# A helical minibinder against an anti-sigma factor antagonist

Binding a surface that mixes helix and loop means satisfying different kinds of chemistry at once. Nonpolar side chains need covering, exposed backbone needs hydrogen-bond partners, and charges need either water or an opposite charge. The site on this target, an anti-sigma factor antagonist from Actinophytocola, presented all of these demands.

Target sequence: MADALRRRPLLDVGVRPVGDGVALVTVSGEVDIATVPSLRAVLLPQAADHAVRLLVCDLSRVTFFGCSGVTALLDANAALTARGARLRLVAQTHAVLRPLAVTGMLSVLPVSSDVRGTLF

Starting minibinder, 89 residues: SHIFKGMTIPEVVDKVNKRVAEYPELSPKARKLKEQFDEMNKMRKKLEKMLKEAKGDEEKSKKYRKAIRTNKKNMKIVGDEIYDELEKQ

Folding the sequences together gives this model.
């Protein structure tokens, strides 16, 4: 019984300020209907934070990314752009790029293969 | 791809839903394809709403139109894959 309650999370989401109005959200693991609330709980408050001019979402450690995750990114992008801020996505793996491509989001969401280039 | 040629997306959705309903259970692969198809349809509807709300912003409108075209094309491809998988059952 106790072992089932101590399972490692399928999704880990971190956030840190990088300075000069830039916030970095890092995502690792699986984003699906069961885990996406944890992603939204971090992502959307950052998107609404007036101090954030650029929100960088690093998806390079994501191993599964369902359409619910794409929707969360779209909601964050809409909130940021509504106030003149920007979202940038770091994604280079098939696990993330394919859902973005299939849903048509590559034409909407700015994607970069490198966190360093995204921050500058 | 040939199955849905010339159809509007509401027609594609109706045709796929009716075909799936002919099967009491879906294989694991068919179930995953159907879930993908349904999620893409939800995303398409969201994009179309965003396009309407972006009236007057040509830069956003161009991006949303491109995304909608890509989504619609891929929905037909996934629909074809659903049909192929169901015929194996």
């Amino acid at each position: 019984m106790a072992d089932a309650l101590r399972r490692r999370p399928l999704l880990d989401v971190g956030v840190r300020p990088v300075g000069d109005g830039v916030a970095l959200v890092t995502v690792s693991g699986e984003v699906d209907i069961a885990t996406v609330p944890s992603l939204r709980a971090v992502l959307l408050p950052q998107a609404a934070d007036h101090a954030v001019r650029l929100l960088v979402c690093d998806l390079s450690r994501v191993t599964f990314f369902g359409c619910s995750g794409v929707t969360a990114l779209l909601d964050a992008n809409a909130a940021l752009t509504a106030r003149g801020a920007r979202l940038r996505l770091v994604a280079q793996t098939h696990a993330v790029l394919r859902p973005l491509a299939v849903t048509g989001m590559l034409s909407v969401l700015p994607v970069s293969s490198d966190v360093r280039g995204t921050l500058f | 791809s040939h199955i849905f040629k010339g159809m509007t997306i509401p027609e594609v959705v109706d045709k796929v839903n009716k075909r799936v309903a002919e099967y009491p259970e879906l294989s694991p692969k068919a179930r995953k394809l159907k879930e993908q198809f349904d999620e893409m349809n939800k995303m398409r509807k969201k994009l179309e709403k965003m396009l309407k709300e972006a009236k007057g912003d040509e830069e956003k409108s161009k991006k949303y139109r491109k995304a909608i075209r890509t989504n619609k094309k891929n929905m037909k491809i996934v629909g074809d894959e659903i049909y192929d998988e169901l015929e194996k059952q």

All structures and binding outcomes described here were computational estimates, and none was measured.

The starting binder used its second and third helices. Helix 2 lay across the target's C67, V70, T71, L74, D75 and M105, while helix 3 met the stretch from V102 to V108. Each variant was compared with its parent, the best design up to that point. Swaps always refer to binder residues.

## Helix 3 and the target's G104 loop

The first variant was A67Y+T70Y, at two binder positions that both rested against the target's G104. It was predicted to be severely damaging. No reliable bound arrangement emerged, so the tyrosines' contacts could not be read. Glycine lets a neighboring helix approach closely, and there may have been no room for the rings.

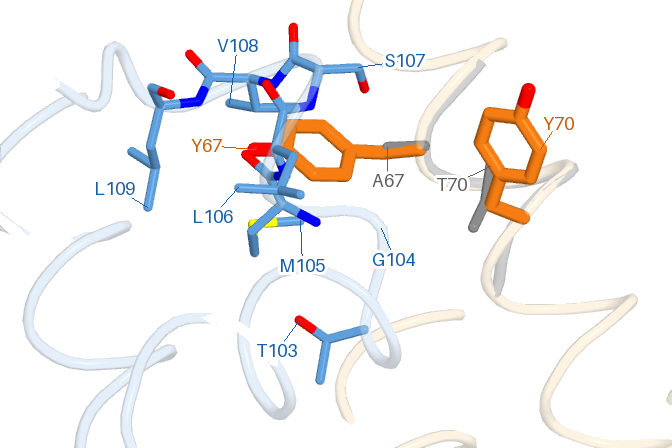
A67Y+T70Y is overlaid on the parent's pose near target G104, M105 and S107, with old side chains gray, new ones orange and target residues blue. Dashes in these pictures mark polar contacts in a single prediction; the text counts only contacts that most of the models share.

K46A+A67F changed both helices. Binder K46 had lain against the target's T71 and L74 and formed a salt bridge with D75, while A67 touched G104. The calculation strongly disfavored the pair, and the binder's placement was again uncertain. Alanine cannot form a salt bridge and phenylalanine could crowd the loop, so either swap might have been responsible.

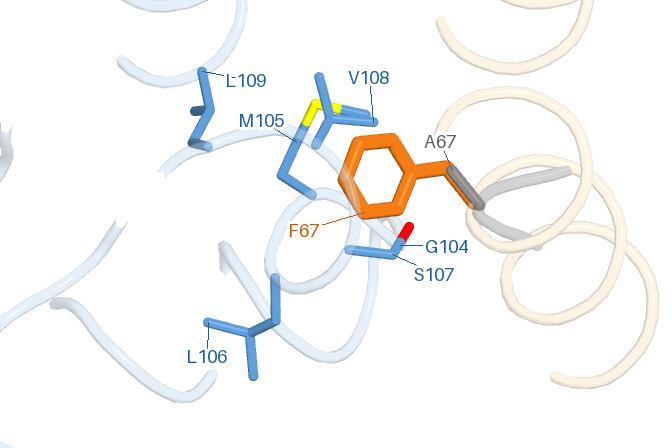
A67F is overlaid on the parent's pose beside target G104, M105 and V108.

K46V+A67V put valine in place of the same salt-bridging lysine and loop-facing alanine. Binding was predicted to weaken greatly. Binder V46 retained only the target's L74, while V67 reached G104, M105 and V108. Binder L47 gained L74, but M43 lost T71, K66 lost S107 and T70 lost G104. The larger residue at 67 may have displaced its neighbors, although the missing salt bridge could also explain the result.

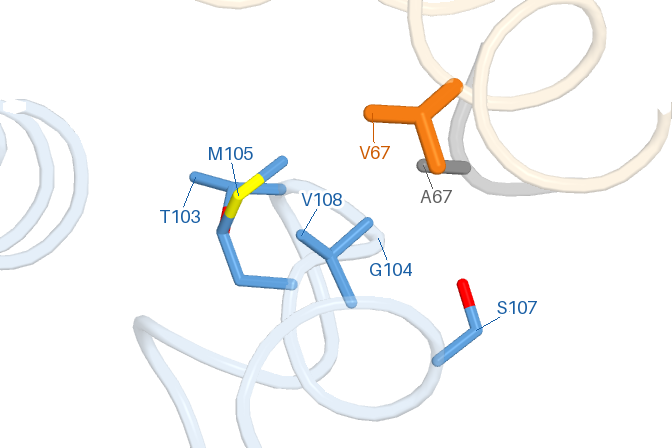
A67V is shown with target G104, M105 and V108.

K63F replaced a lysine that shared a backbone hydrogen bond with the target's S107. This swap alone was predicted to be highly damaging. With no dependable model of the complex, the cause remained unclear, though a rigid ring may suit this loop edge less than a flexible, charged chain.

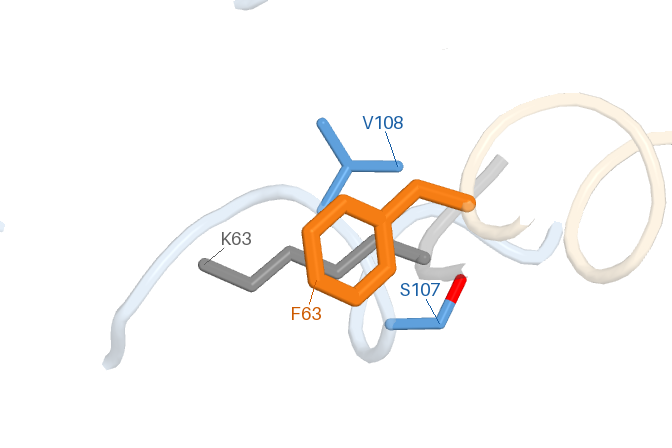
K63F is shown beside target S107 and V108.

In Y64E+A67V, the outgoing tyrosine had covered the target's V108 and the alanine had met G104. The pair was heavily disfavored by the calculation, which found no convincing way to seat the binder. Glutamate is a poor partner for a nonpolar valine, but the added bulk at 67 was an equally plausible cause. The starting design remained the parent.

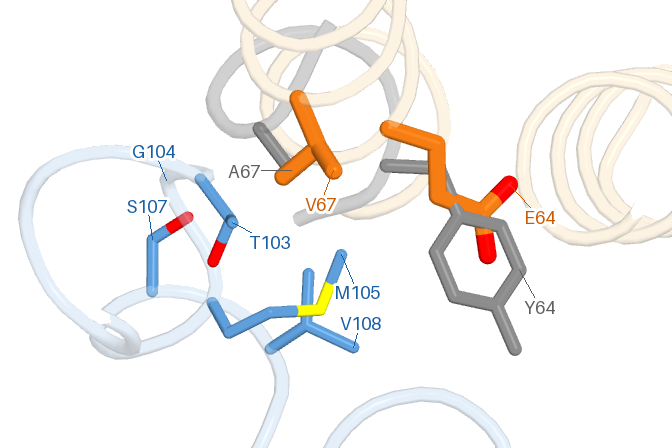
Y64E+A67V is shown with target G104, S107 and V108.

## Around the target's M105

P28D+M43I combined a position that had no lasting target contact with a central one, where methionine touched the target's V70, T71 and M105. It was predicted to strengthen binding substantially and became the parent. Binder I43 sat against V70 and T103, E39 gained a hydrogen bond to the target's T71, and D28 stayed clear of the interface. Isoleucine is shorter and less flexible than methionine and may have fitted more snugly. Neither swap was tested alone, however, so an indirect contribution from D28 could not be excluded.

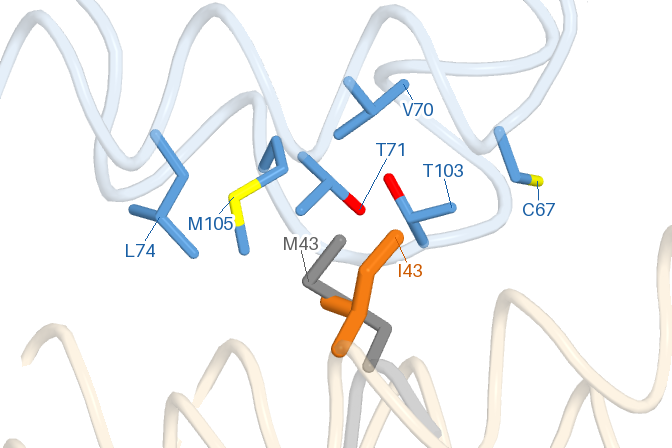
M43I is shown among target V70, T71, T103 and M105.

K63L+A67L placed leucines where the binder had hydrogen-bonded to the target's S107 and touched G104. The calculation disfavored it by a wide margin. Both leucines reached the target's V108, and L67 still met G104. On helix 2, though, E39 lost its bond to T71, K46 left L74 and L47 left M105. Extra bulk on one helix seemed to have loosened the other.

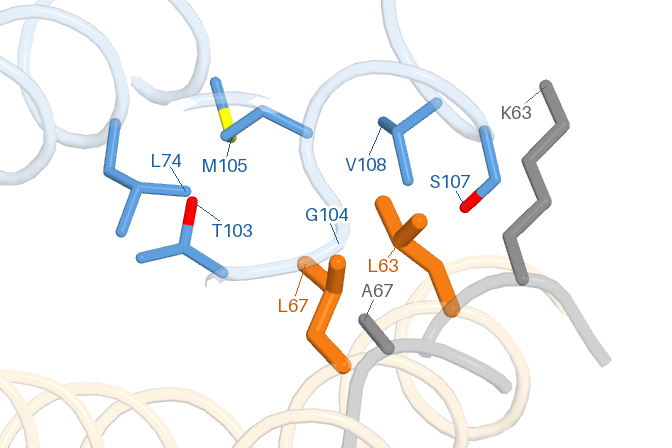
K63L+A67L is shown with target G104, S107 and V108.

L47V shortened a side chain that lay against the target's M105. The swap was predicted to be advantageous and was carried forward. Valine kept that contact, and binder I43 now reached M105 too. Trimming one residue probably let the methionine settle against both, a reminder that a larger hydrophobic group does not always pack better.

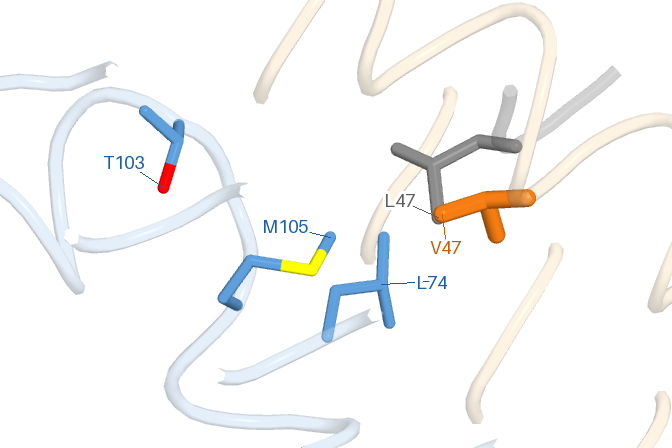
L47V is shown with target L74, T103 and M105.

## Helix 2 and the edges of the site

E39D shortened a glutamate that touched the target's C67 and S68 and hydrogen-bonded to T71. Predicted binding weakened. Aspartate retained only C67. The charge was unchanged, so the likely problem was geometry, with the carboxylate held too close to the binder's backbone to make the same contacts.

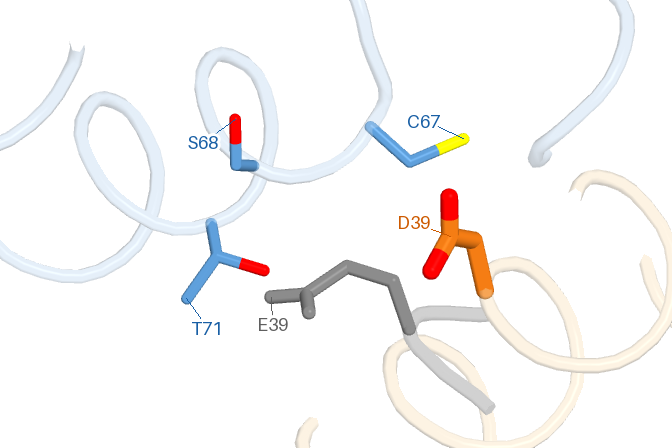
E39D is shown with target C67, S68 and T71.

E35N+Q36M altered two peripheral residues: E35 grazed the target's I33, and Q36 brushed C67 and V102. The calculation disfavored this variant. N35 made no lasting contact and M36 only skimmed V102. Binder I43 picked up C67, but E39 lost both S68 and its bond to T71, suggesting that this part of the helix had shifted.

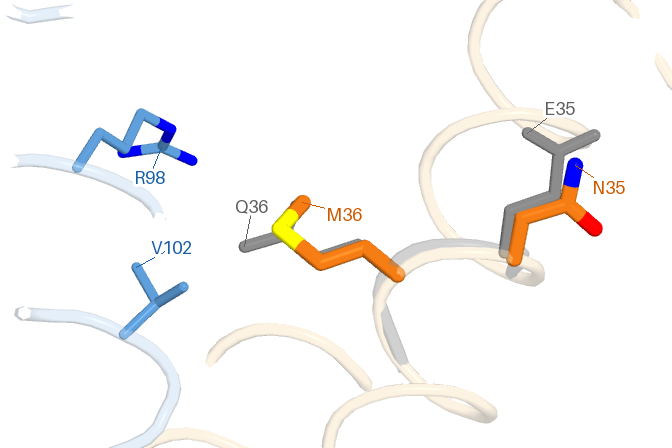
E35N+Q36M is shown near target R98 and V102, with the parent overlaid on the variant's pose.

K42Y put an aromatic ring in place of a lysine with no persistent target partner. It was predicted to be damaging. The tyrosine nevertheless lay against the target's T71, and binder K46 added packing against D75. These contacts did not explain the outcome, although removing a positive charge near D75 may have mattered.

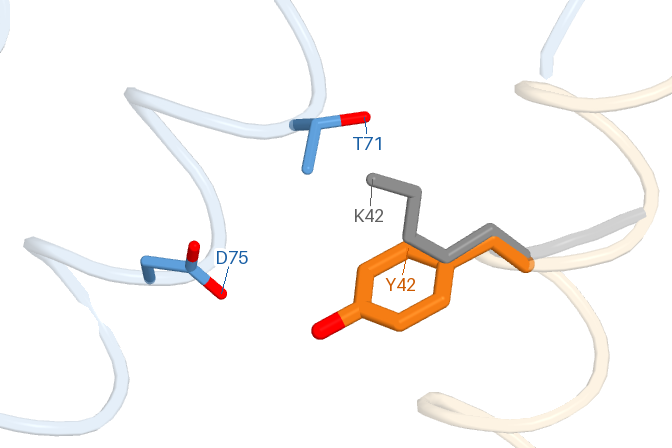
K42Y is shown beside target T71 and D75.

K49E reversed the charge of another lysine that did not engage the target. The swap was predicted to be tolerated, with no clear gain, and the parent was kept. Glutamate also stayed out of contact, presumably facing water, where either charge is comfortable.

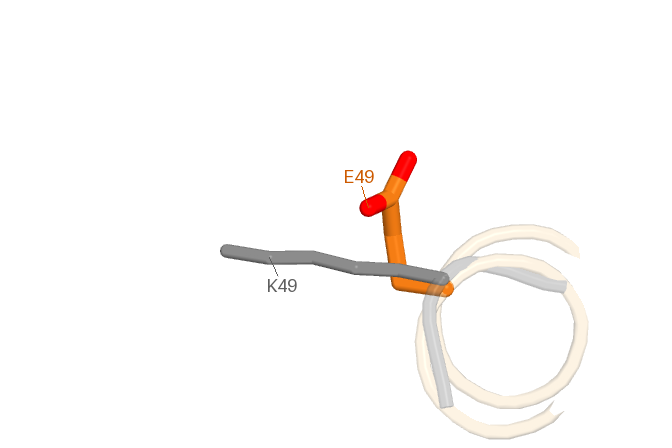
K49E is shown with no target residue close enough to draw.

E35N was then tried alone, at the position that grazed the target's I33. Predicted binding was essentially unchanged, and the swap was not adopted. Asparagine sat more fully against I33, apparently to little effect. This pointed to Q36M, alone or in combination, as the liability in the earlier pair.

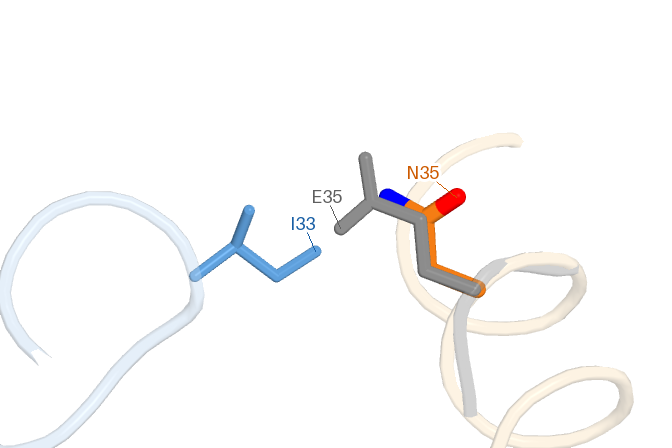
E35N is shown next to target I33.

N41D added a negative charge where asparagine had no regular contact with the target. The calculation was indifferent, leaving the parent in place. Aspartate made no contact either, as expected for a similarly shaped residue away from the interface.

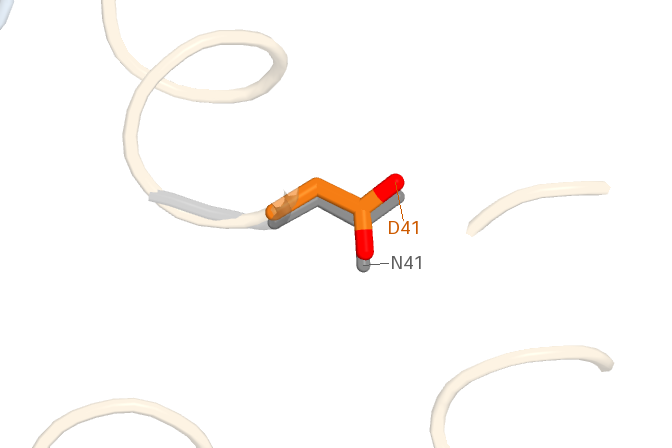
N41D is shown without any nearby target residue.

M40I replaced a methionine that rested on the target's V102. It was predicted to weaken binding. Isoleucine kept V102, and helix 3 gained backbone hydrogen bonds, from A67 to the target's S107 and from N74 to A101. Binder E39, however, lost S68 and T71. Branching near the backbone may have tilted the helix, so a swap that accompanied a predicted gain at 43 did not transfer to 40.

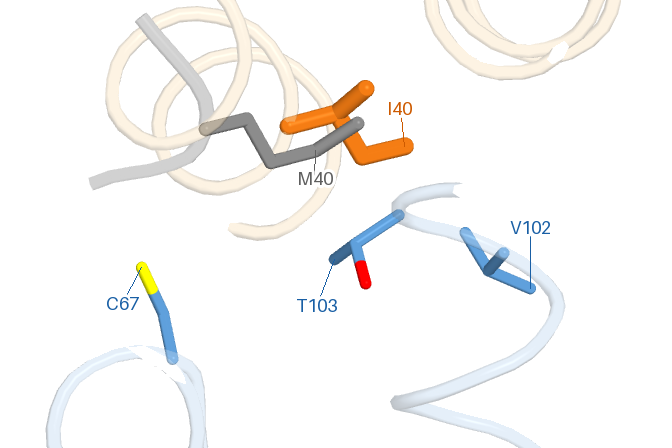
M40I is shown with target C67, V102 and T103.

K32F+E39P changed a lysine with no stable target contact and the glutamate that met the target's C67, S68 and T71. The calculation favored this variant, and both swaps were kept. Binder F32 reached the target's F64, while P39 held C67 and S68 without the bond to T71. Binder Q36 gained a hydrogen bond to the backbone of C67, and M40 packed against that cysteine. Proline often disrupts helices, but here its compact, uncharged ring may have allowed a close approach. The new aromatic contact could equally have supplied the gain.

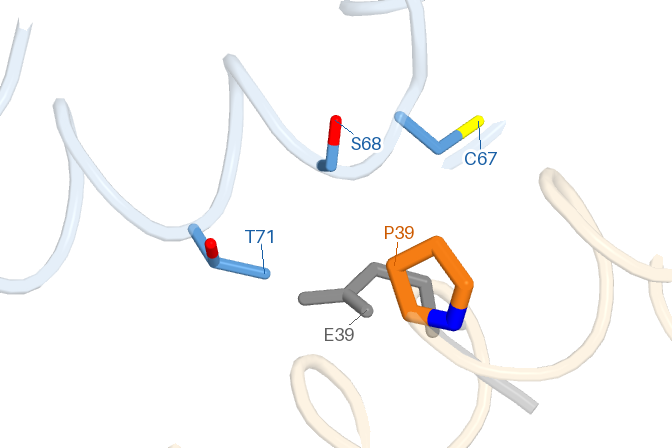
E39P is shown with target C67, S68 and T71.

## The whole interface

The best design carried P28D+K32F+E39P+M43I+L47V. It had a confidently modelled interface and was predicted to bind far better than the start.

Final sequence: SHIFKGMTIPEVVDKVNKRVAEYPELSDKARFLKEQFDPMNKIRKKVEKMLKEAKGDEEKSKKYRKAIRTNKKNMKIVGDEIYDELEKQ

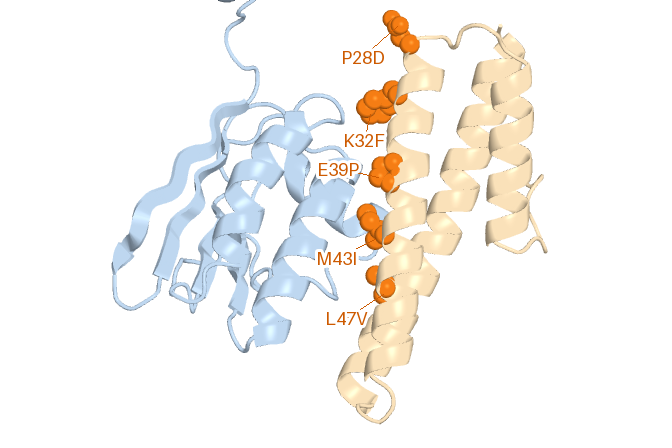
The final complex is shown with the target pale blue, the binder pale orange and side chains that differ from the start as orange spheres.

The predictions favored compact hydrophobic residues at the center, with binder I43 and V47 sharing the target's M105. Around them, M40 covered the target's C67 and V102, M50 covered L74, and K46 paired with D75. At one edge, the favored combination placed F32 against the target's F64 and P39 against C67 and S68, with Q36 bonding to backbone. Binder positions 35, 41 and 49 accepted the polar swaps tried, whereas D39, I40, Y42 and the variant containing M36 were disfavored.

On helix 3, the predictions favored leaving things as they were: small A67 and T70 against the target's G104, Y64 over V108, and lysine at 63. In the final model, binder N71 and N74 hydrogen-bonded to the backbone of the target's T103 and V102. Every variant that enlarged position 67 or removed K46 was strongly disfavored, though always alongside another swap. The predictions thus argued for keeping the salt bridge, offering polar partners to exposed backbone, and avoiding bulk against the glycine loop.